The target is a putative auto-transporter adhesin head GIN domain-containing protein from a Flavobacteriaceae bacterium, possibly a single domain of it: MVLTAIDISEIRNSSQFSVFNKEIIKFSSLTLISENYNEDYVNVGDFSLLIDNQDLNIISNNVSNFTITGKTNNLFAGFYAGVGKFNGENLMAQNVNLFHRGINEIIVSPTQQLTGEIRSSGNVISVNKPPIIKVKEFYSGKLIFK

The starting design is an 82-residue minibinder: DSKSSKKVDEAVKKFSKSSKSKSSESVEIPIEGLDEAQLLSVKLTKNKLLATFKTKNGEIYVLELLKTKSDKIKIRIREVKQ

Co-folded model of the target and the binder:
Amino acid sequence: MVLTAIDISEIRNSSQFSVFNKEIIKFSSLTLISENYNEDYVNVGDFSLLIDNQDLNIISNNVSNFTITGKTNNLFAGFYAGVGKFNGENLMAQNVNLFHRGINEIIVSPTQQLTGEIRSSGNVISVNKPPIIKVKEFYSGKLIFK
Amino acid sequence: DSKSSKKVDEAVKKFSKSSKSKSSESVEIPIEGLDEAQLLSVKLTKNKLLATFKTKNGEIYVLELLKTKSDKIKIRIREVKQ
């Protein structure tokens, strides 16, 4: 099924279906959500998007994998729990803010600023070393530069 | 079911066009796996669209579109557990 909509600000996927796009998404502020507080929820579908926007927010506590490409000015990657991976290796983001309490990887490409917290065993991999880095590690997960 | 997919697409287009949006940009968002699902219901109100589907495996899914105060659209796709 193909949904045709304008001015999308939020896509919440609590289903096994994957969300992807054929063309670049330019909505100025977009939030992608993979949250499920129901323990019976076994499969949550992935996100695979090409983006060129101002603000991109990722909120996850589950199993969804995110593959995001393109560029954004501000990325928030909030992985509050779960096993989902964020692959932003090809997402050029000026400012990246992290809340990483998941157990899988967050991969980012910051150009100006990388800030936030790593609170569990999941690593953050930065493919750039931006001029401002303010990331705190609370457990075994580490900030790693490629 | 192509008839079900067309019904939902028409409802989404009507829902989106009911706003006085200034944006000329629209985006196609494919949702794999719903193509073969049976449409159970479509409910459209002023600020909400709900489409309920049943897969061939008997799973129930709800597609929900919500219109914000600023005429932006929030999309939610979720499974209904028994």

The site lies in the target's N-terminal region, where short strands alternate with loops and hydrophobic side chains mix with polar ones. All structures and binding outcomes here are computed, not measured. Each variant is built on the best design so far, the parent, and compared with it. The starting design has no reliably predicted position on the target.

The first variant has valine in place of Ile77, in the binder's fifth strand, where no contacts can yet be assigned. Predicted affinity is essentially unchanged. The shorter side chain leaves the binder's placement just as uncertain, and the parent stays.

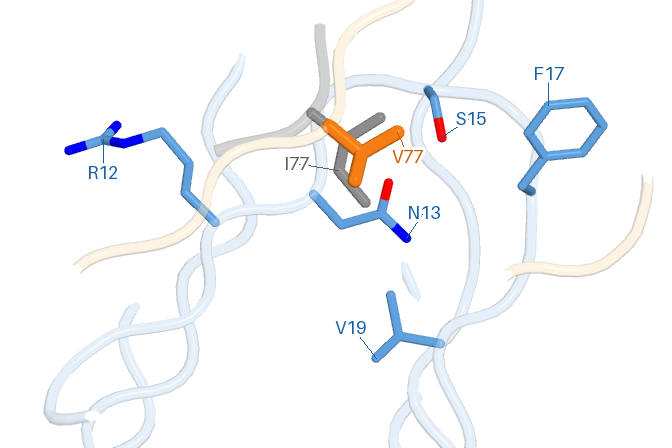
Valine in place of Ile77 near target Arg12, Asn13, Ser15, Phe17 and Val19, with the old side chain gray, the new one orange and target residues blue. In every panel, a dashed line is a polar contact in that particular model; only those that persist from model to model count as bonds in the text.

On the same strand, arginine goes in place of Lys74, which also has no assignable partner. The modelled interaction is about the same. Trading one positive side chain for another does not settle the binder onto the target, and the swap is dropped.

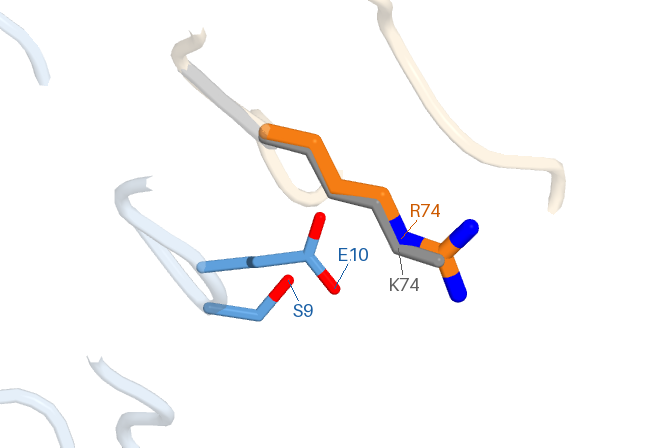
Arginine in place of Lys74, with target Ser9 and Glu10.

Next comes valine in place of Pro30, in the binder's first strand, again with no known contacts. The modelled interface improves dramatically, and this variant becomes the parent. The binder now has a defined position, with Val30 hydrogen-bonding backbone to backbone with target Phe20 and resting against Phe20 and Lys22. Proline lacks an amide hydrogen and fits strands poorly, so valine probably frees this strand to pair with the target.

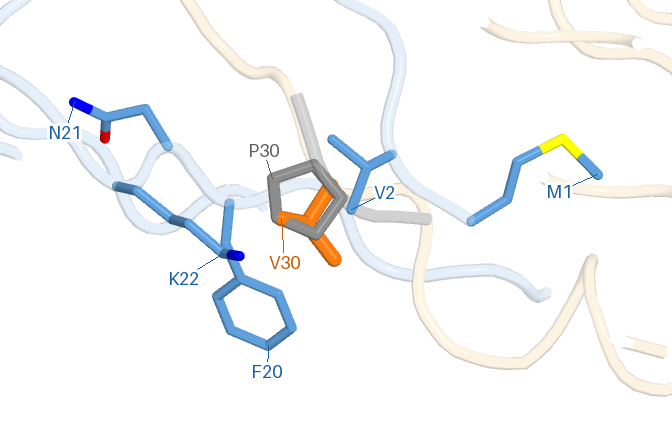
Valine in place of Pro30, with target Met1, Val2, Phe20, Asn21 and Lys22.

Another variant puts asparagine in place of Ile75, a fifth-strand residue that lies against target Ile8 and pairs its backbone with Glu10 and Arg12. Predicted affinity falls sharply, so isoleucine stays. The binder can no longer be placed with confidence. A polar amide likely suits the hydrophobic Ile8 poorly, and asparagine's weaker preference for strands may also undermine the pairing.

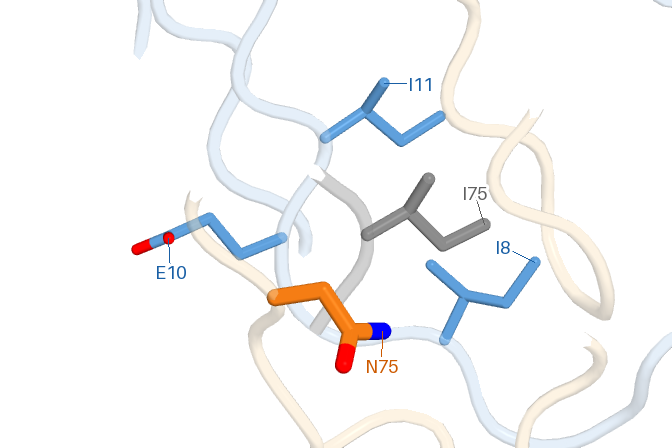
Asparagine in place of Ile75, overlaid on the parent's pose, with target Ile8, Glu10 and Ile11.

In the loop after the first strand, arginine goes in place of Leu34, which nestles against target Met1 and Phe17. The modelled interaction gets much weaker, and the swap is discarded. Arg34 only grazes Phe17, while binder Asp35 loses its hold on target Met1 and binder Ile29 leaves target Ile11. New contacts from binder Val30 and Ile75 do not compensate. A charged group seems ill suited to this nonpolar patch.

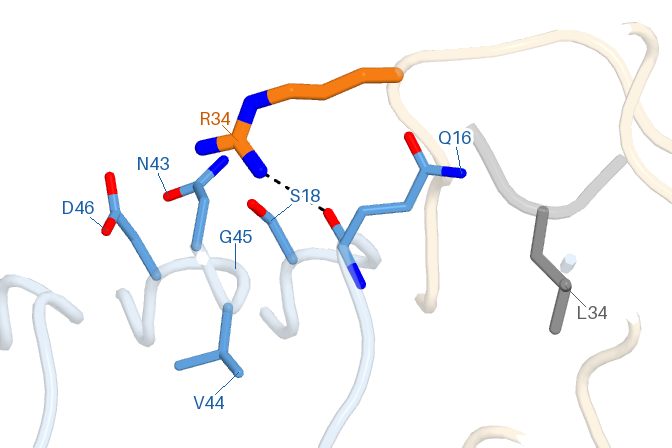
Arginine in place of Leu34, with the parent overlaid on the new pose and target Gln16, Ser18, Asn43, Val44, Gly45 and Asp46 drawn.

Arginine in place of Lys74 is tried again, now that the lysine lies against target Glu10. Predicted affinity holds about level, and lysine is retained. Arginine touches the same glutamate, suggesting that either long, positive side chain serves here.

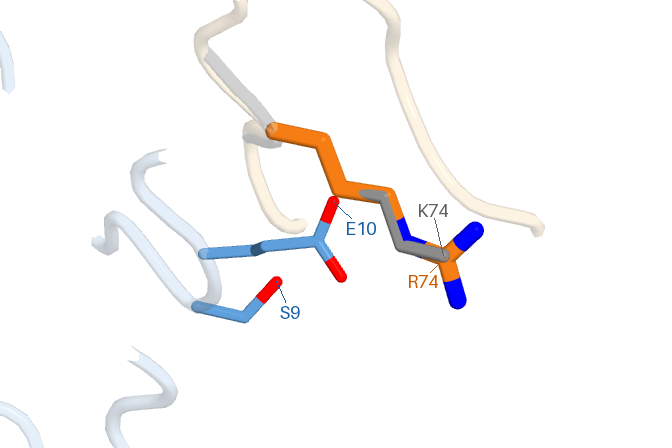
Arginine in place of Lys74 in the Val30 parent, with target Ser9 and Glu10.

In the binder's first helix, phenylalanine goes in place of Val12, which touches target Leu3. The modelled interface deteriorates, so valine remains. Phe12 finds no lasting partner, and binder Asp9 and Lys13 both lose target Thr4, although binder Ile75 picks up target Ile11. The ring may be too bulky to let the helix sit close to the target's first strand.

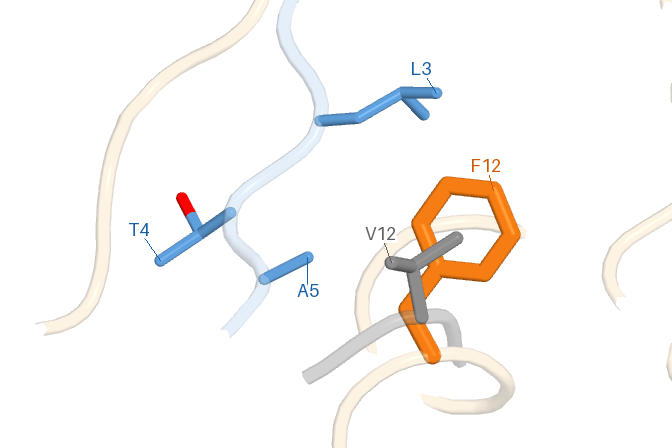
Phenylalanine in place of Val12, with target Leu3, Thr4 and Ala5.

The following variant has glutamate in place of Ser26, a loop residue that only brushes target Thr4, Ala5, Ile6 and Glu23. The modelled interaction is neither stronger nor weaker to any clear degree, and the parent stands. Glu26 rests against Thr4 and Ile6 but gains no hydrogen bond or salt bridge, which may be why the closer contact adds nothing.

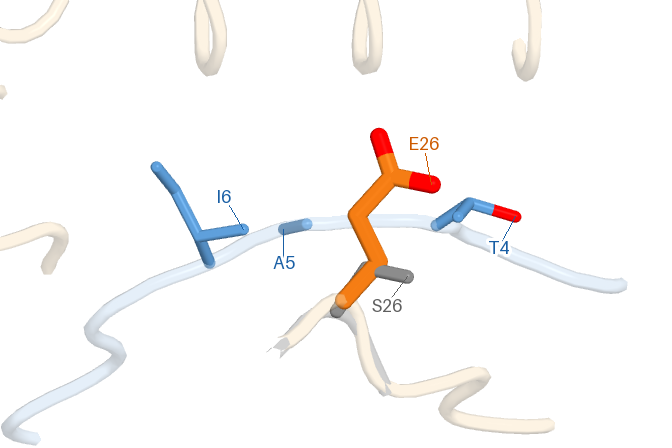
Glutamate in place of Ser26, with target Thr4, Ala5 and Ile6.

Back on the first strand, tyrosine goes in place of Glu28. The glutamate touches target Val2 and Lys22, pairs its backbone with Lys22, and hydrogen-bonds through its backbone to Glu23, whose negative charge sits close to its own. Predicted affinity is lower, and the swap is not kept. Tyr28 removes the like charge and adds contact with Thr4 and Glu23, but the hydrogen bond to Glu23 disappears and binder Ser16 leaves target Ala5. Those losses may outweigh the extra packing.

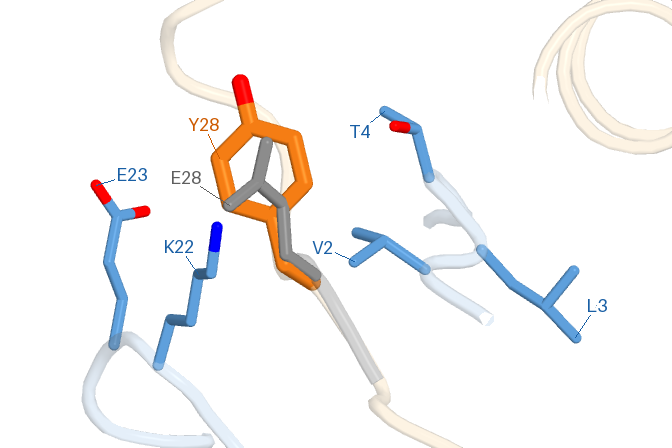
Tyrosine in place of Glu28, with target Val2, Leu3, Thr4, Lys22 and Glu23.

Next is leucine in place of Asp9, a helix residue that touches target Val2 and hydrogen-bonds to both the backbone and side chain of Thr4. This swap is predicted to diminish binding and is set aside. Leu9 scarcely reaches Val2, and binder Val12, Lys13 and Ser16 lose target Leu3, Thr4 and Ala5, respectively, though binder Ile75 again gains target Ile11. The helix probably needs a hydrogen-bonding side chain here to tether it.

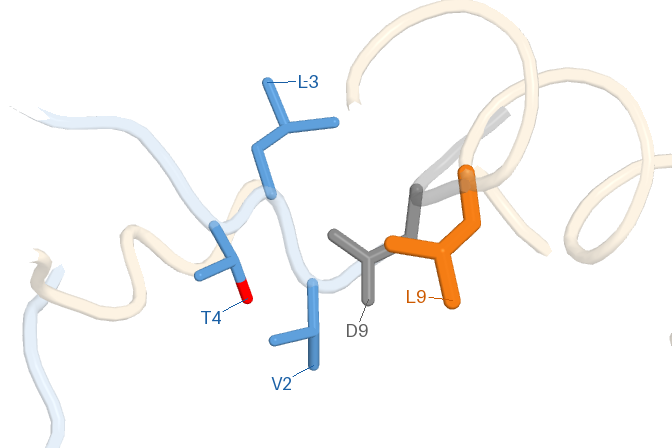
Leucine in place of Asp9, with target Val2, Leu3 and Thr4.

A charge reversal puts lysine in place of Glu32, a loop residue that pairs its backbone with target Ser18 and lies against Ser18 and Phe20. Predicted affinity barely moves, leaving the parent as it is. Lysine keeps all these contacts, so the backbone appears to matter more than the sign of the charge.

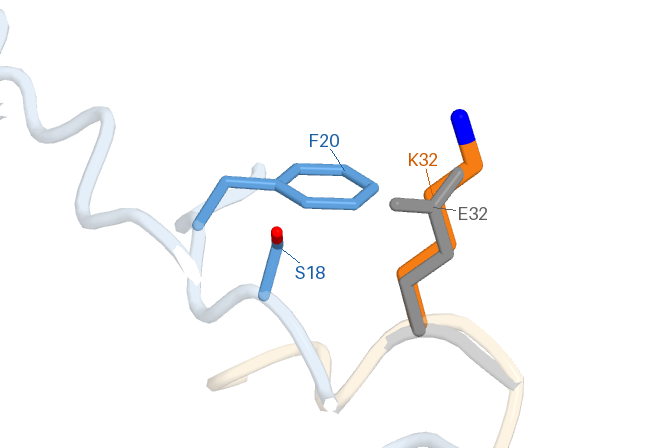
Lysine in place of Glu32, with target Ser18 and Phe20.

In the loop before the first strand, tyrosine goes in place of Ser23, which makes only glancing contact with target Ile6. Predicted affinity rises, and this variant is the new parent. Tyr23 lies against target Ile6, Asp7 and Phe27 and hydrogen-bonds to the backbone and side chain of Ser28. Binder Ser26 also gains target Ala5, and binder Ile73 gains target Ile8. The ring likely covers nonpolar surface beyond serine's reach while its hydroxyl finds a polar partner.

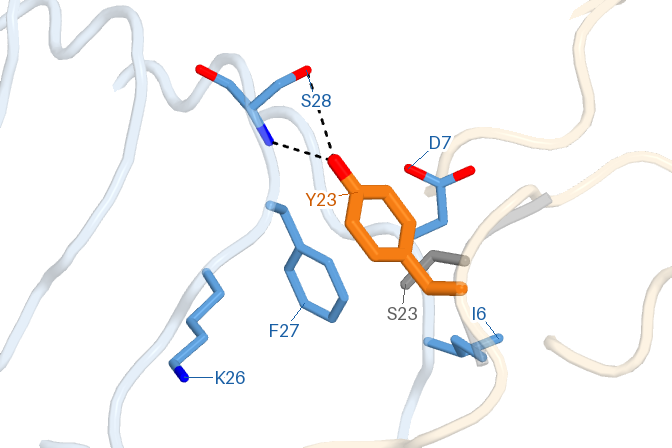
Tyrosine in place of Ser23, with target Ile6, Asp7, Lys26, Phe27 and Ser28.

The same loop then receives isoleucine in place of Ser21, which touches and hydrogen-bonds to target Asp7. The modelled interaction gets weaker, so serine stays. Ile21 has no persistent target contact, and binder Tyr23 comes away from target Ile6, Asp7 and Phe27, while binder Ser24 moves onto Ile6. The serine's hydrogen bond may hold the loop where the tyrosine can do its work.

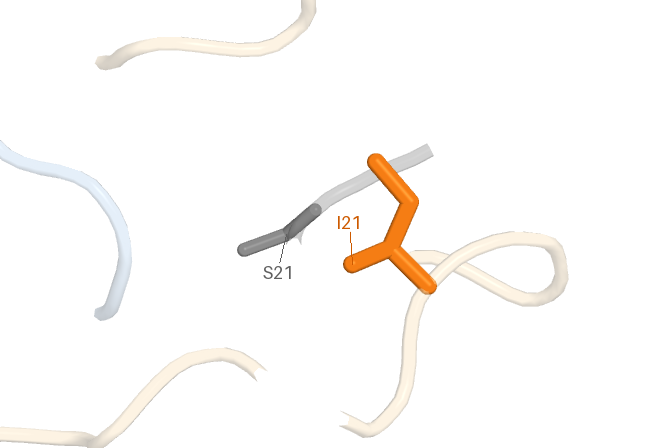
Isoleucine in place of Ser21, with the parent overlaid on the new pose and no target residue near enough to draw.

Another variant has tryptophan in place of Ile29, a first-strand residue that pairs its backbone with target Leu3 and sits against Ile8 and Ile11. Predicted affinity is far lower, and isoleucine is retained. Trp29 keeps those contacts and also reaches target Val19, Ile25, Phe27 and Leu49, but binder Asp9 loses target Val2 and binder Tyr23 loses target Ile6 and Asp7. The longer reach may reflect crowding, with the large ring wedged among the target's hydrophobic side chains.

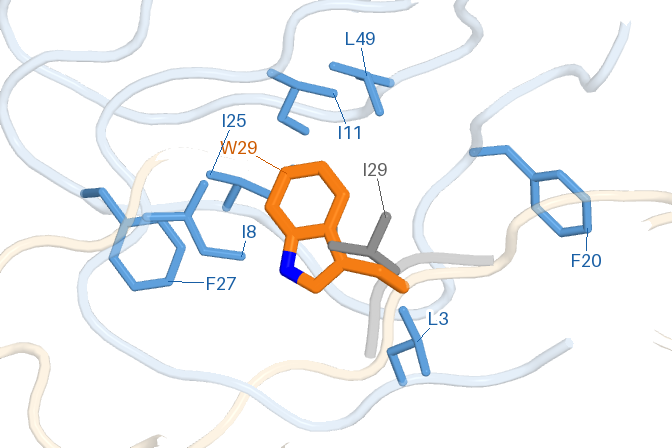
Tryptophan in place of Ile29, with target Leu3, Ile8, Ile11, Phe20, Ile25, Phe27 and Leu49.

Two swaps now come together: histidine in place of Glu28 and arginine in place of Glu79. In this parent, Glu28 has its earlier contacts plus a salt bridge with target Lys22, and Glu79, on the fifth strand, hydrogen-bonds to target Asn38. The pair is predicted to boost binding, and both are carried forward.

His28 gives up the salt bridge and adds contact with target Thr4. Like tyrosine, it removes the like charge beside target Glu23, but it also keeps the backbone hydrogen bond to Glu23 and adds one from its side chain. Arg79 trades Asn38 for a salt bridge with target Asp40 and contact with Val42. Nearby, binder Arg76 exchanges a hydrogen bond to target Tyr37 for a salt bridge with Glu35, and binder Arg78 settles against Tyr37. Both swaps plausibly suit these acidic surroundings, but neither is tested alone, so the credit cannot be divided.

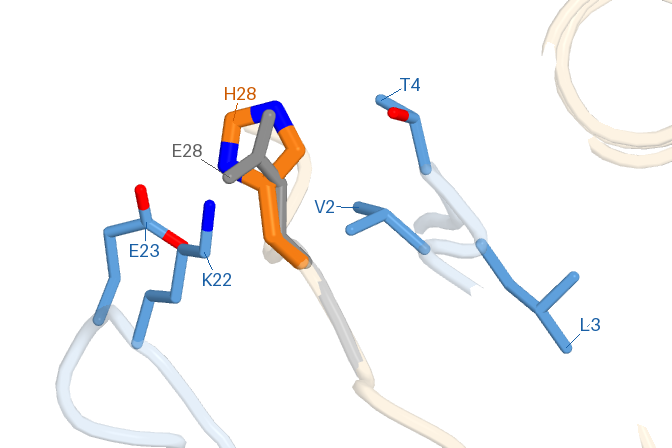
Histidine in place of Glu28, with target Val2, Leu3, Thr4, Lys22 and Glu23.

A further pair puts glutamine in place of Asp9 and valine in place of Ile77. Asp9 hydrogen-bonds to target Thr4, while Ile77 pairs its backbone with target Arg12 and Ser14 and touches Ser15. Predicted affinity is much the same, and neither swap is adopted. Val77 keeps isoleucine's contacts. Gln9 leaves Thr4 to touch target Met1 and Val2 and hydrogen-bond to the Val2 backbone, perhaps supplying a tether that leucine cannot. Binder Ser16 gains a hydrogen bond to the target's Thr4 backbone, while binder Ser21 and Lys72 lose their bonds to target Asp7, so gains and losses may cancel.

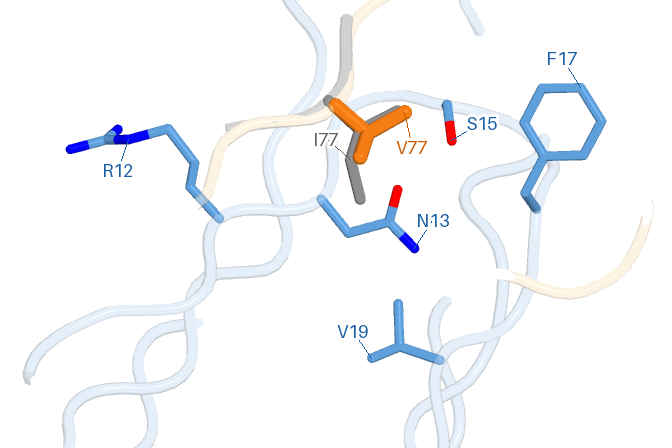
Valine in place of Ile77 in the double variant, with target Arg12, Asn13, Ser15, Phe17 and Val19.

The best design overall carries Tyr23, His28, Val30 and Arg79, with a confidently modelled interface and far higher predicted affinity than the start: DSKSSKKVDEAVKKFSKSSKSKYSESVHIVIEGLDEAQLLSVKLTKNKLLATFKTKNGEIYVLELLKTKSDKIKIRIRRVKQ

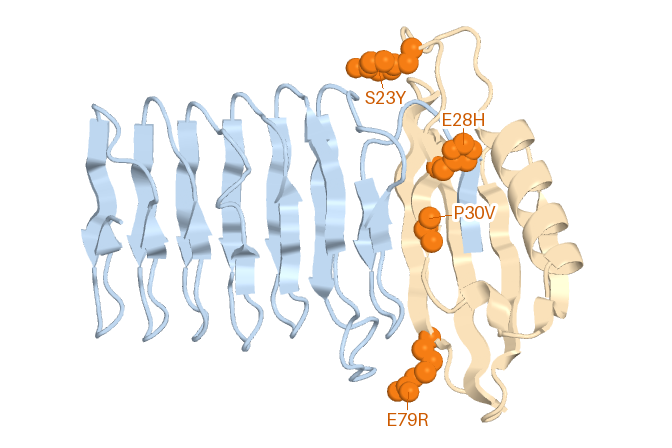
The final complex, with the target pale blue, the binder pale orange and side chains that differ from the start as orange spheres.

Above all, the predictions favor a binder that offers this target backbone pairing. Binder residues 27 to 32 pair with target Met1, Leu3 and Ala5 on one side and Ser18, Phe20 and Lys22 on the other, while binder residues 73, 75 and 77 pair along target Asp7 to Ser14. Position 30 is best served by a strand-friendly residue such as valine. Medium-sized aliphatic side chains are favored at 29 and 75, against target Ile8 and Ile11, and at 34, against target Met1 and Phe17, with compact valine at 12 beside target Leu3.

Around this core, the predictions favor a hydrogen-bonding side chain at binder position 9, serine at 21 for target Asp7, and tyrosine at 23 reaching target Phe27 and Ser28. Histidine at 28 and arginine at 79, facing target Glu23 and Asp40, are supported only as a pair. Positions 26, 32, 74 and 77 tolerate the swaps tried. The things to avoid are proline in the pairing strand, polar or charged groups at 34 and 75, bulky rings at 12 and 29, tyrosine at 28, and aliphatic replacements for the hydrogen-bonding residues at 9 and 21.